# Substitutions in a nanobody against a bacterial thioredoxin domain

The target is a bacterial thioredoxin domain: MLTLETPQQLAEALAQHPGLLLLIGGKDCGVCQVLKPKIASLLVTEFPAMTLAYIDCQASGEVLCGQIGVFSLPVVRVFFHGDSFGELTRVFSMADIKNLLERPYSLCFN

The starting binder is a nanobody, numbered sequentially along its chain: EVQLVESGGGLVQAGGSLRLSCVASGITLRNPLMAWYRQPPGNERDWVATIIDRLLLYADSVKGRFTVSRDNAKNTLYLQMNSLEPEDTATYYCWDHSNKIWGQGTLVTVSS

A model of the two together, with the target as the first chain:
């Protein structure tokens, strides 16, 4: 799992990883802290080519979250080969995350 | 074949402005990851800005002064550079992530 703090780190992660799931959360966000280990497990078991990246808007990632305009938590964004393939905000399930990943993951890695 | 051609560089006084253009051929610019880099004389290539979809990211040294934008109808990526400083002197390069290709570069010289 990558923890991103700066805009340059996010730009590099997007460029270097063919599949990237960006979780934007906060240390004081209980839902975010529950989602993080569940997303990590989902990727390891079902989507192993994906890289998990995390931004903590309430800790080291505060400035980065300001630059990217995140107003509410949690946020999940999914990227393949530097293209955006979707976003989930505030209220979503693990099933929603899996549904977002399945087709583009299969097209990119299978 | 995919090709990127930068233009708009030149000599400008400190405090001035320039707009760089990067024209792409052989591809359609639709939400791909593209970036601007710069190489100061005698130094390594440094990241300046990245655009992917509506996500705009800037190096700390240029934030608030530089703006990256894209015109898909003209297949062109732009870098608007305001409040230029001598430290902005560099060859500026356009980067297309999808094809892993650099442009040839355009020289910007900022005089004091």

Every structure and outcome here reflects how a predictive model sees the interface, and none comes from an experiment.

## Step 1: p.Leu56Ser and p.Leu57Phe

In the binder's CDR2, Leu56 grazes target Gln67, while Leu57 rests against target Pro7, Leu10 and Ala11. What happens when they become serine and phenylalanine, respectively?

The variant comes out far behind the starting design in the prediction, so the start remains the reference, the design to beat and build on. No reliable binding arrangement emerges. The ring may crowd the target helix, but the two substitutions cannot be separated here.

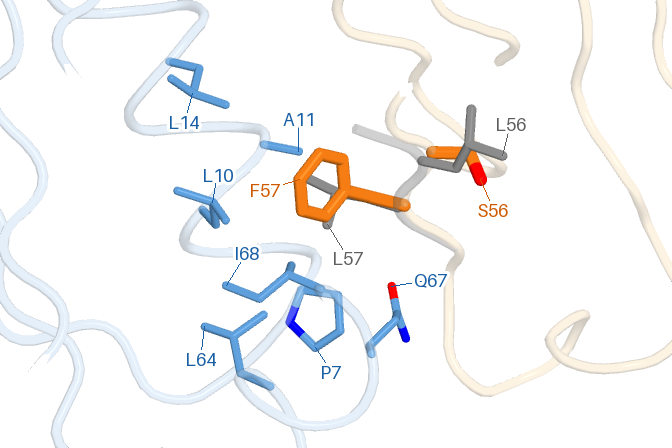
p.Leu56Ser and p.Leu57Phe are laid onto the reference pose, with old side chains gray, new ones orange and target residues, including Pro7, Leu10 and Gln67, blue. Only one of the repeated predictions is pictured each time, with dashes for its possible hydrogen bonds; the text goes by what most predictions agree on, which may be fewer bonds.

## Step 2: p.Leu55Ile

Binder Leu55, also in CDR2, lies against target Ile68. Does switching to its isomer, isoleucine, matter?

Predicted binding is essentially unchanged, and the reference stays. Ile55 meets target Arg77 and Phe79 instead, while binder Arg54 comes near the similarly charged Arg77. One set of contacts seems to be traded for another of similar worth.

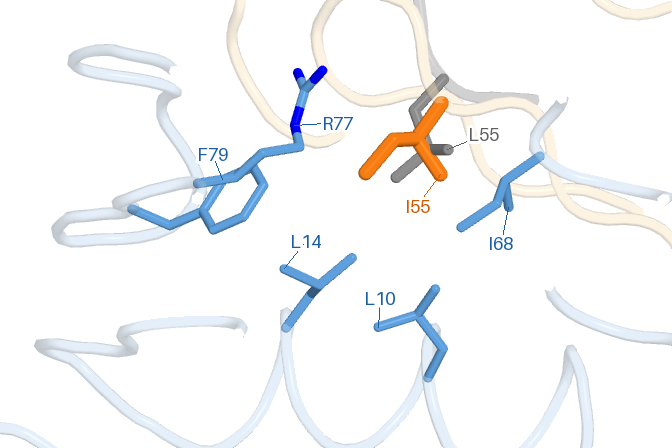
p.Leu55Ile is shown with target Ile68, Arg77 and Phe79.

## Step 3: p.Leu55Phe

How does an aromatic phenylalanine fare in place of binder Leu55, next to target Ile68?

The modelled interaction gets much weaker, and Leu55 is retained. The binder can no longer be placed with confidence. Both residues are hydrophobic, so the trouble probably lies in the ring's size and rigidity.

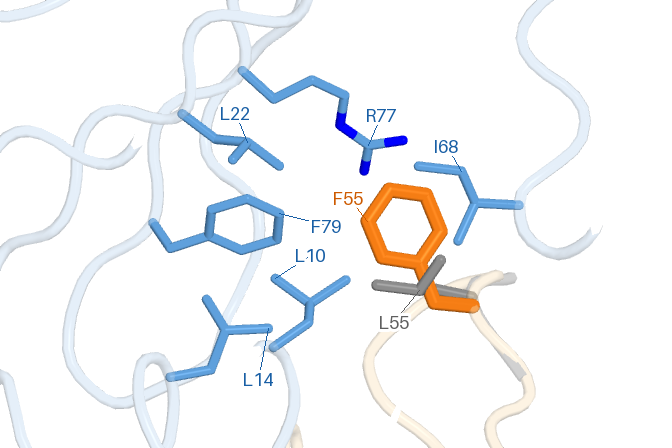
p.Leu55Phe appears among target Leu10, Leu14, Ile68 and Phe79.

## Step 4: p.Ile52Tyr and p.Leu55Ile

In CDR2, binder Ile52 contacts target Phe79, Gly82 and Asp83, and Leu55 contacts target Ile68. What follows from tyrosine at 52 together with isoleucine at 55?

This pair badly underperforms the reference in silico and is dropped. It has no dependable pose. Since p.Leu55Ile alone makes little difference, suspicion falls on Tyr52, which may be too large for the space isoleucine fills.

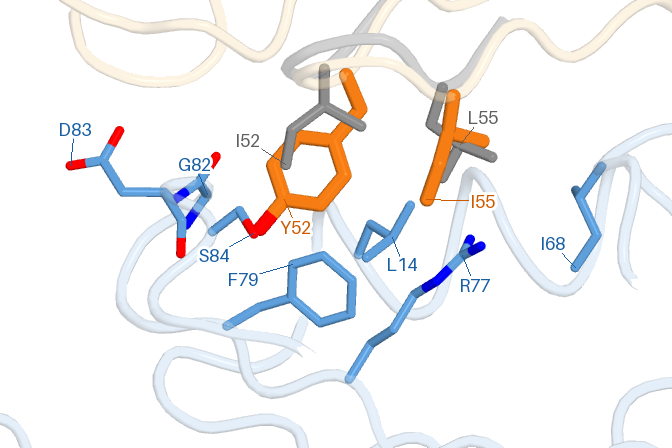
p.Ile52Tyr and p.Leu55Ile are drawn with target Ile68, Phe79, Gly82 and Asp83.

## Step 5: p.Asp53Ser

Binder Asp53 in CDR2 sits against target Ser84. What is the effect of a small, uncharged serine there?

The two designs come out about level in the prediction, so Asp53 stays. Ser53 forms a hydrogen bond to target Asp83, while binder Leu33 loses its packing against target Gly82. The gain and loss may cancel, and the negative charge appears dispensable.

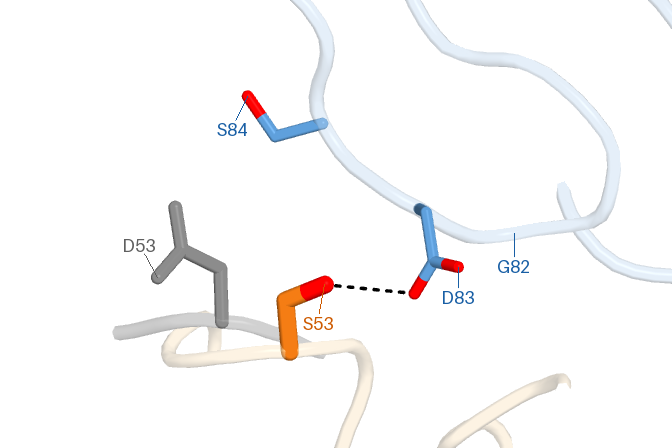
p.Asp53Ser is seen beside target Gly82, Asp83 and Ser84.

## Step 6: p.Thr50Arg and p.Tyr58Gln

Binder Thr50 touches target Ala11, and Tyr58 makes a backbone hydrogen bond to target Gln67. How do arginine at 50 and glutamine at 58 suit these CDR2 sites?

Predicted binding is sharply reduced, and neither is kept. With no trustworthy pose, the cause is uncertain. A long, charged arginine may fit poorly against a small nonpolar alanine, but losing the tyrosine ring could also matter.

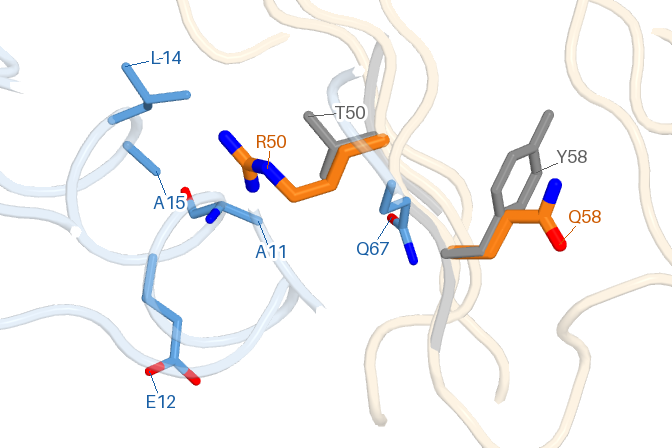
p.Thr50Arg and p.Tyr58Gln are overlaid on the reference pose near target Ala11, Ala15 and Gln67.

## Step 7: p.Leu55Phe and p.Leu57Phe

Binder Leu55 meets target Ile68, and Leu57 meets target Pro7, Leu10 and Ala11. What if both binder leucines become phenylalanine?

The result is expected to be a far weaker binder than the reference and is set aside. Its position on the target is unresolved. Phe55 alone produces a large setback, so crowding there could be explanation enough.

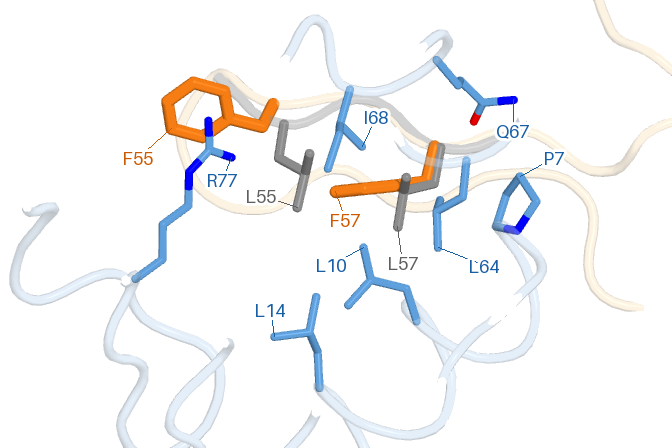
p.Leu55Phe and p.Leu57Phe are placed on the reference pose with target Pro7, Leu10, Ile68 and Arg77.

## Step 8: p.Leu55Tyr

Tyrosine combines a ring with a polar hydroxyl. How does it compare with binder Leu55 against target Ile68?

It comes out behind in the prediction, leaving the reference as it is. Tyr55 touches target Ile68 and Arg77. That arginine also gains a salt bridge with binder Asp53, but has the positive binder Arg54 nearby. Ring bulk and charge repulsion may outweigh the new attraction.

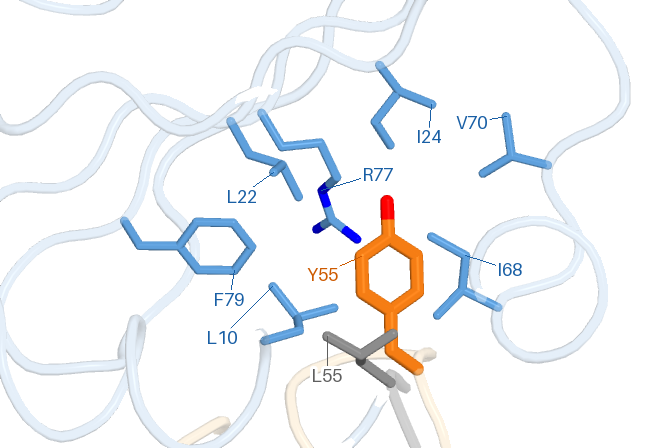
p.Leu55Tyr is shown amid target Leu10, Ile68, Arg77 and Phe79.

## Step 9: p.Leu55Met and p.His97Tyr

Binder Leu55 contacts target Ile68, while His97 in CDR3 leans on target Ala15 and hydrogen bonds to its backbone. What do methionine at 55 and tyrosine at 97 bring?

Predicted binding is improved, and this variant becomes the reference. Met55 reaches target Leu10, Ile68 and Phe79. Tyr97 gives up the hydrogen bond but spans target Ala15, His81 and Gly82. The flexible, unbranched methionine plausibly follows the hydrophobic surface better, and the larger ring covers more of the target loop. Either substitution, or both, could be responsible.

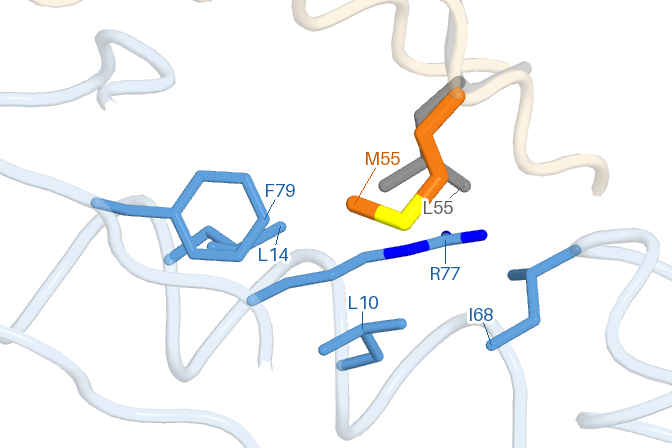
p.Leu55Met is drawn with target Leu10, Ile68 and Phe79.

## Step 10: p.Leu29Tyr

Binder Leu29 in CDR1 has no consistent contact with the target. Does a tyrosine alter the picture?

The modelled interaction stays about as strong, and the substitution is not carried forward. Tyr29 finds no lasting partner either, which probably explains the indifference.

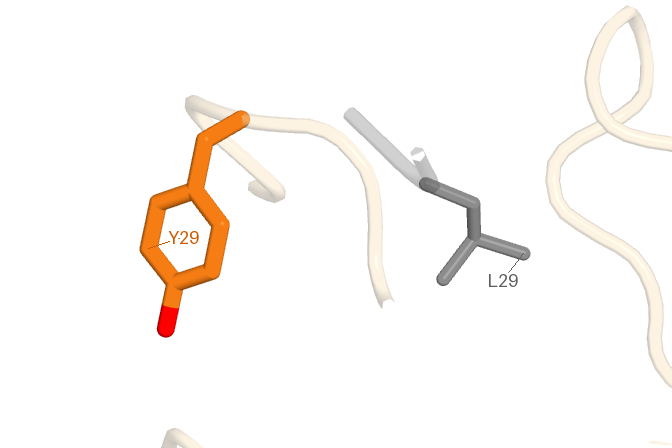
p.Leu29Tyr is shown with the old binder laid onto the new pose and no target residue close enough to draw.

## Step 11: p.Pro32Leu

Binder Pro32 in CDR1 only brushes target Gly82 and Asp83. What comes of replacing it with leucine?

The variant outperforms the reference in silico and takes its place, carrying Met55 and Tyr97 along. Leu32 settles against target Asp83. Its longer reach may help, as may freeing the backbone from proline's ring so that CDR1 can fit the target loop.

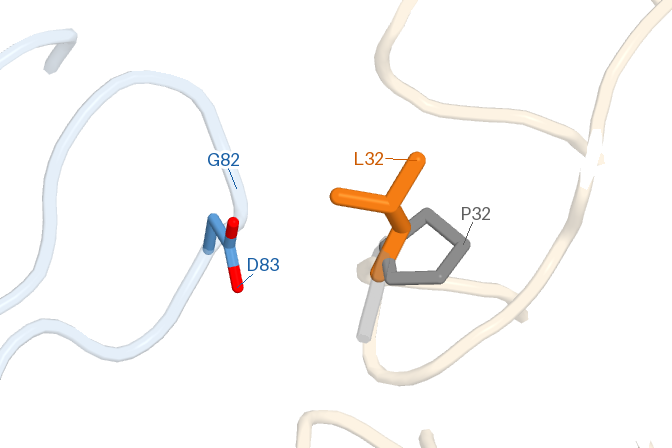
p.Pro32Leu appears next to target Gly82 and Asp83.

## Step 12: p.Leu32Thr and p.Thr50Tyr

Binder Leu32 lies against target Asp83, and Thr50 now makes only glancing contact with target Ala11. How does the design respond to threonine at 32 and tyrosine at 50?

It falls far behind in the prediction, and both substitutions are discarded. No convincing pose is found. Tyrosine may be too bulky beside the target helix, and threonine may forfeit leucine's packing, but neither is tested alone.

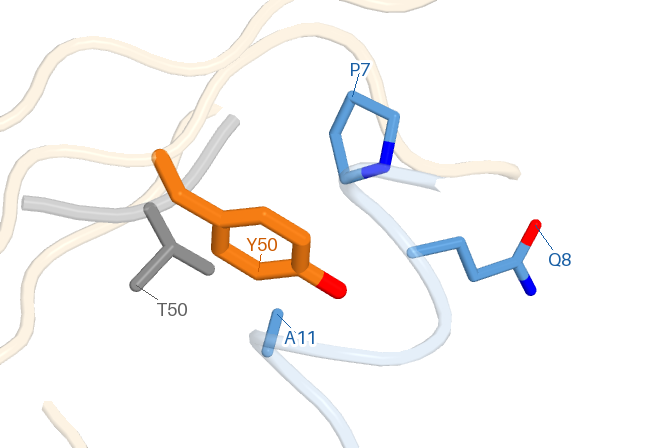
p.Thr50Tyr is seen with target Pro7, Gln8 and Ala11.

## Step 13: p.Met55Glu

Binder Met55 sits among target Leu10, Ile68 and Phe79. What does glutamate, similar in length but negatively charged, do here?

Predicted binding is greatly reduced, so methionine remains. The complex has no well-defined arrangement. Burying a carboxylate among nonpolar side chains is likely costly, and the nearby target Arg77 apparently cannot compensate.

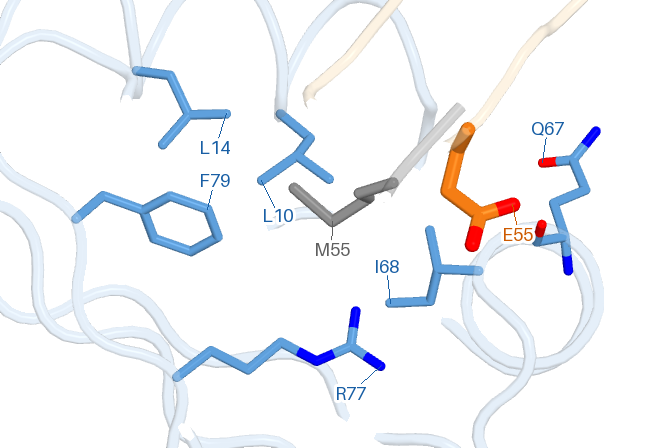
p.Met55Glu is shown among target Leu10, Ile68, Arg77 and Phe79.

## Step 14: p.Arg30Ser

Binder Arg30 in CDR1 has no persistent partner on the target. Does shortening it to serine make a difference?

The serine variant is expected to be a weaker binder, and Arg30 is kept. Ser30 makes no stable contact either, so the contacts do not explain the loss.

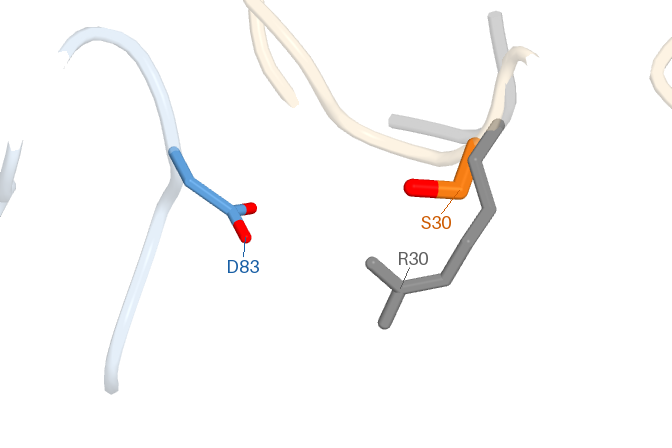
p.Arg30Ser is drawn with target Asp83.

## Step 15: p.Tyr97Phe

Binder Tyr97 covers target Ala15, His81 and Gly82. What happens when a change to phenylalanine removes its hydroxyl?

The modelled interaction gets weaker, and the reference keeps tyrosine. Phe97 touches the same residues, and binder Leu33 even adds contact with target Ala15. The contacts offer no clear cause, though a polar tip may suit this site beside the target loop.

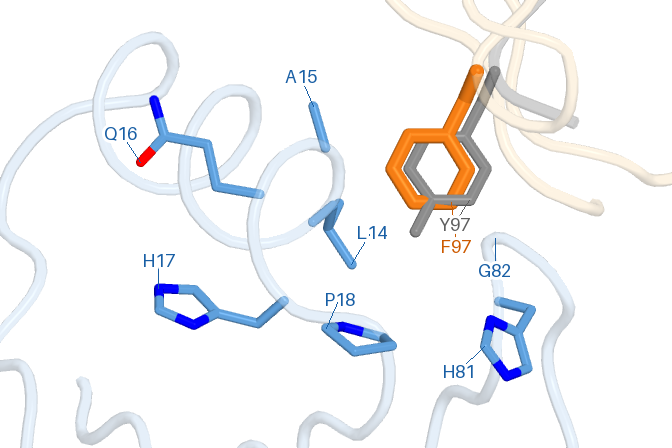
p.Tyr97Phe appears alongside target Ala15, His81 and Gly82.

## Step 16: p.Leu57Phe

Binder Leu57 rests on target Pro7, Leu10 and Ala11. How does phenylalanine fare there as the only substitution?

It underperforms in silico and is not adopted. The binder shifts, with Phe57 touching target Pro7, Leu64, Gln67 and Ile68. Binder Ile52 picks up target Leu10 and Ala11, and binder Leu33 picks up Ala15. However, binder Leu32 leaves target Asp83, and Leu33 loses both its packing and its backbone hydrogen bond with target Gly82. The ring seems to lever CDR1 away from the target loop.

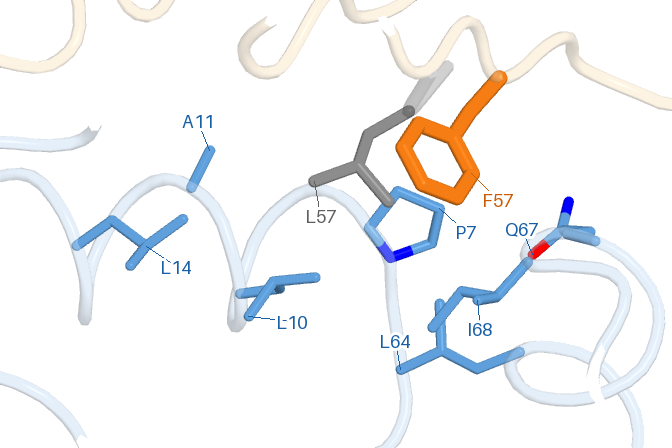
p.Leu57Phe is shown with target Pro7, Leu64, Gln67 and Ile68.

## Step 17: p.Leu57Tyr

And if binder Leu57, against target Pro7, Leu10 and Ala11, becomes tyrosine?

This variant comes out far behind the reference in the prediction, so leucine stays. Tyr57 contacts target Pro7, Gln67 and Ile68, and the binder shifts with the same gains and losses elsewhere as for Phe57. Ring bulk probably displaces it again, and a hydroxyl in nonpolar surroundings may add to the cost.

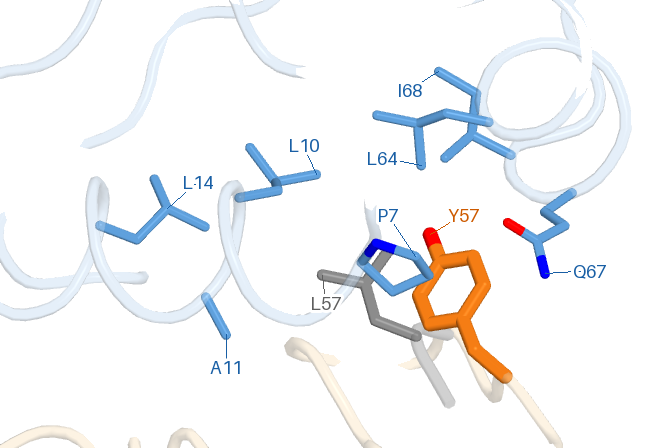
p.Leu57Tyr is seen near target Pro7, Gln67 and Ile68.

## Step 18: p.Asn31Thr

Binder Asn31 in CDR1 lightly touches target Gly82 and Asp83. What results from putting threonine there?

The modelled interaction becomes much weaker, and Asn31 is retained. Thr31 skims target Asp83 and binder Thr50 gains packing against target Ala11, but the backbone hydrogen bond between binder Leu33 and target Gly82 disappears. Threonine branches close to the backbone and may disfavor the loop shape that supports this bond.

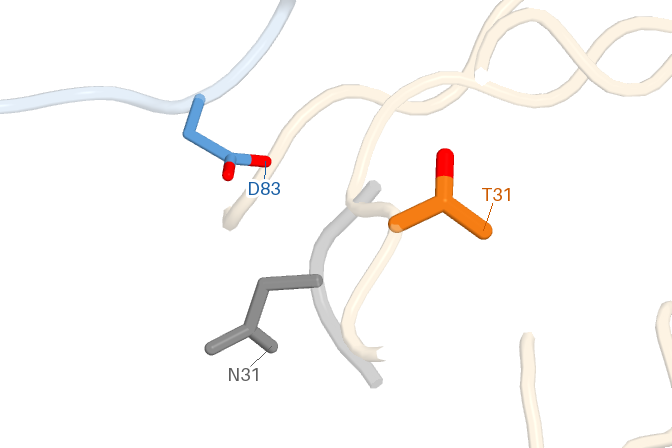
p.Asn31Thr is shown near target Asp83, with the old binder laid onto the new pose.

## The design with p.Pro32Leu, p.Leu55Met and p.His97Tyr

The best design overall is the reference set in step 11, which is expected to be a much stronger binder than the start and has a confidently predicted interface.

Its sequence is: EVQLVESGGGLVQAGGSLRLSCVASGITLRNLLMAWYRQPPGNERDWVATIIDRMLLYADSVKGRFTVSRDNAKNTLYLQMNSLEPEDTATYYCWDYSNKIWGQGTLVTVSS

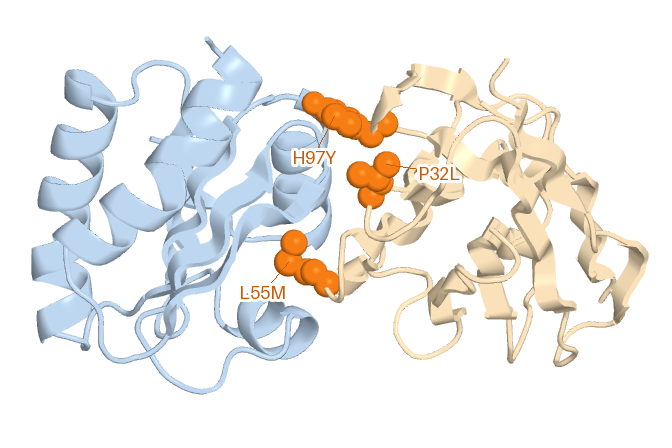
The whole final complex has the target in pale blue and the binder in pale orange, with binder Leu32, Met55 and Tyr97 as orange spheres.

## What this target wants from a binder

The predictions favor medium-sized, nonaromatic hydrophobic side chains in CDR2. Binder Met55 joins target Leu10, Ile68 and Phe79, binder Leu57 fits against Pro7, Leu10 and Ala11, and binder Ile52 meets Phe79, Gly82 and Asp83. Rings at 55 or 57 and a negative charge at 55 reduce predicted binding. Large residues at 50 and 52 also look risky, although they are tried only in pairs of substitutions.

Along the target loop at His81 and Gly82, the predictions favor binder Tyr97 with its hydroxyl, and a CDR1 shape that lets Leu33 hydrogen bond to the Gly82 backbone while Leu32 rests on target Asp83. They also favor keeping binder Arg30 and Asn31, despite little direct contact, whereas positions 29 and 53 tolerate the changes tried.

The modelled interface is completed by binder Trp47 against target Pro7, Gln8 and Ala11, binder Trp95 against Ala15, and binder Tyr58 and Lys63 at Gln67. None of these is varied alone, so their side-chain preferences remain open.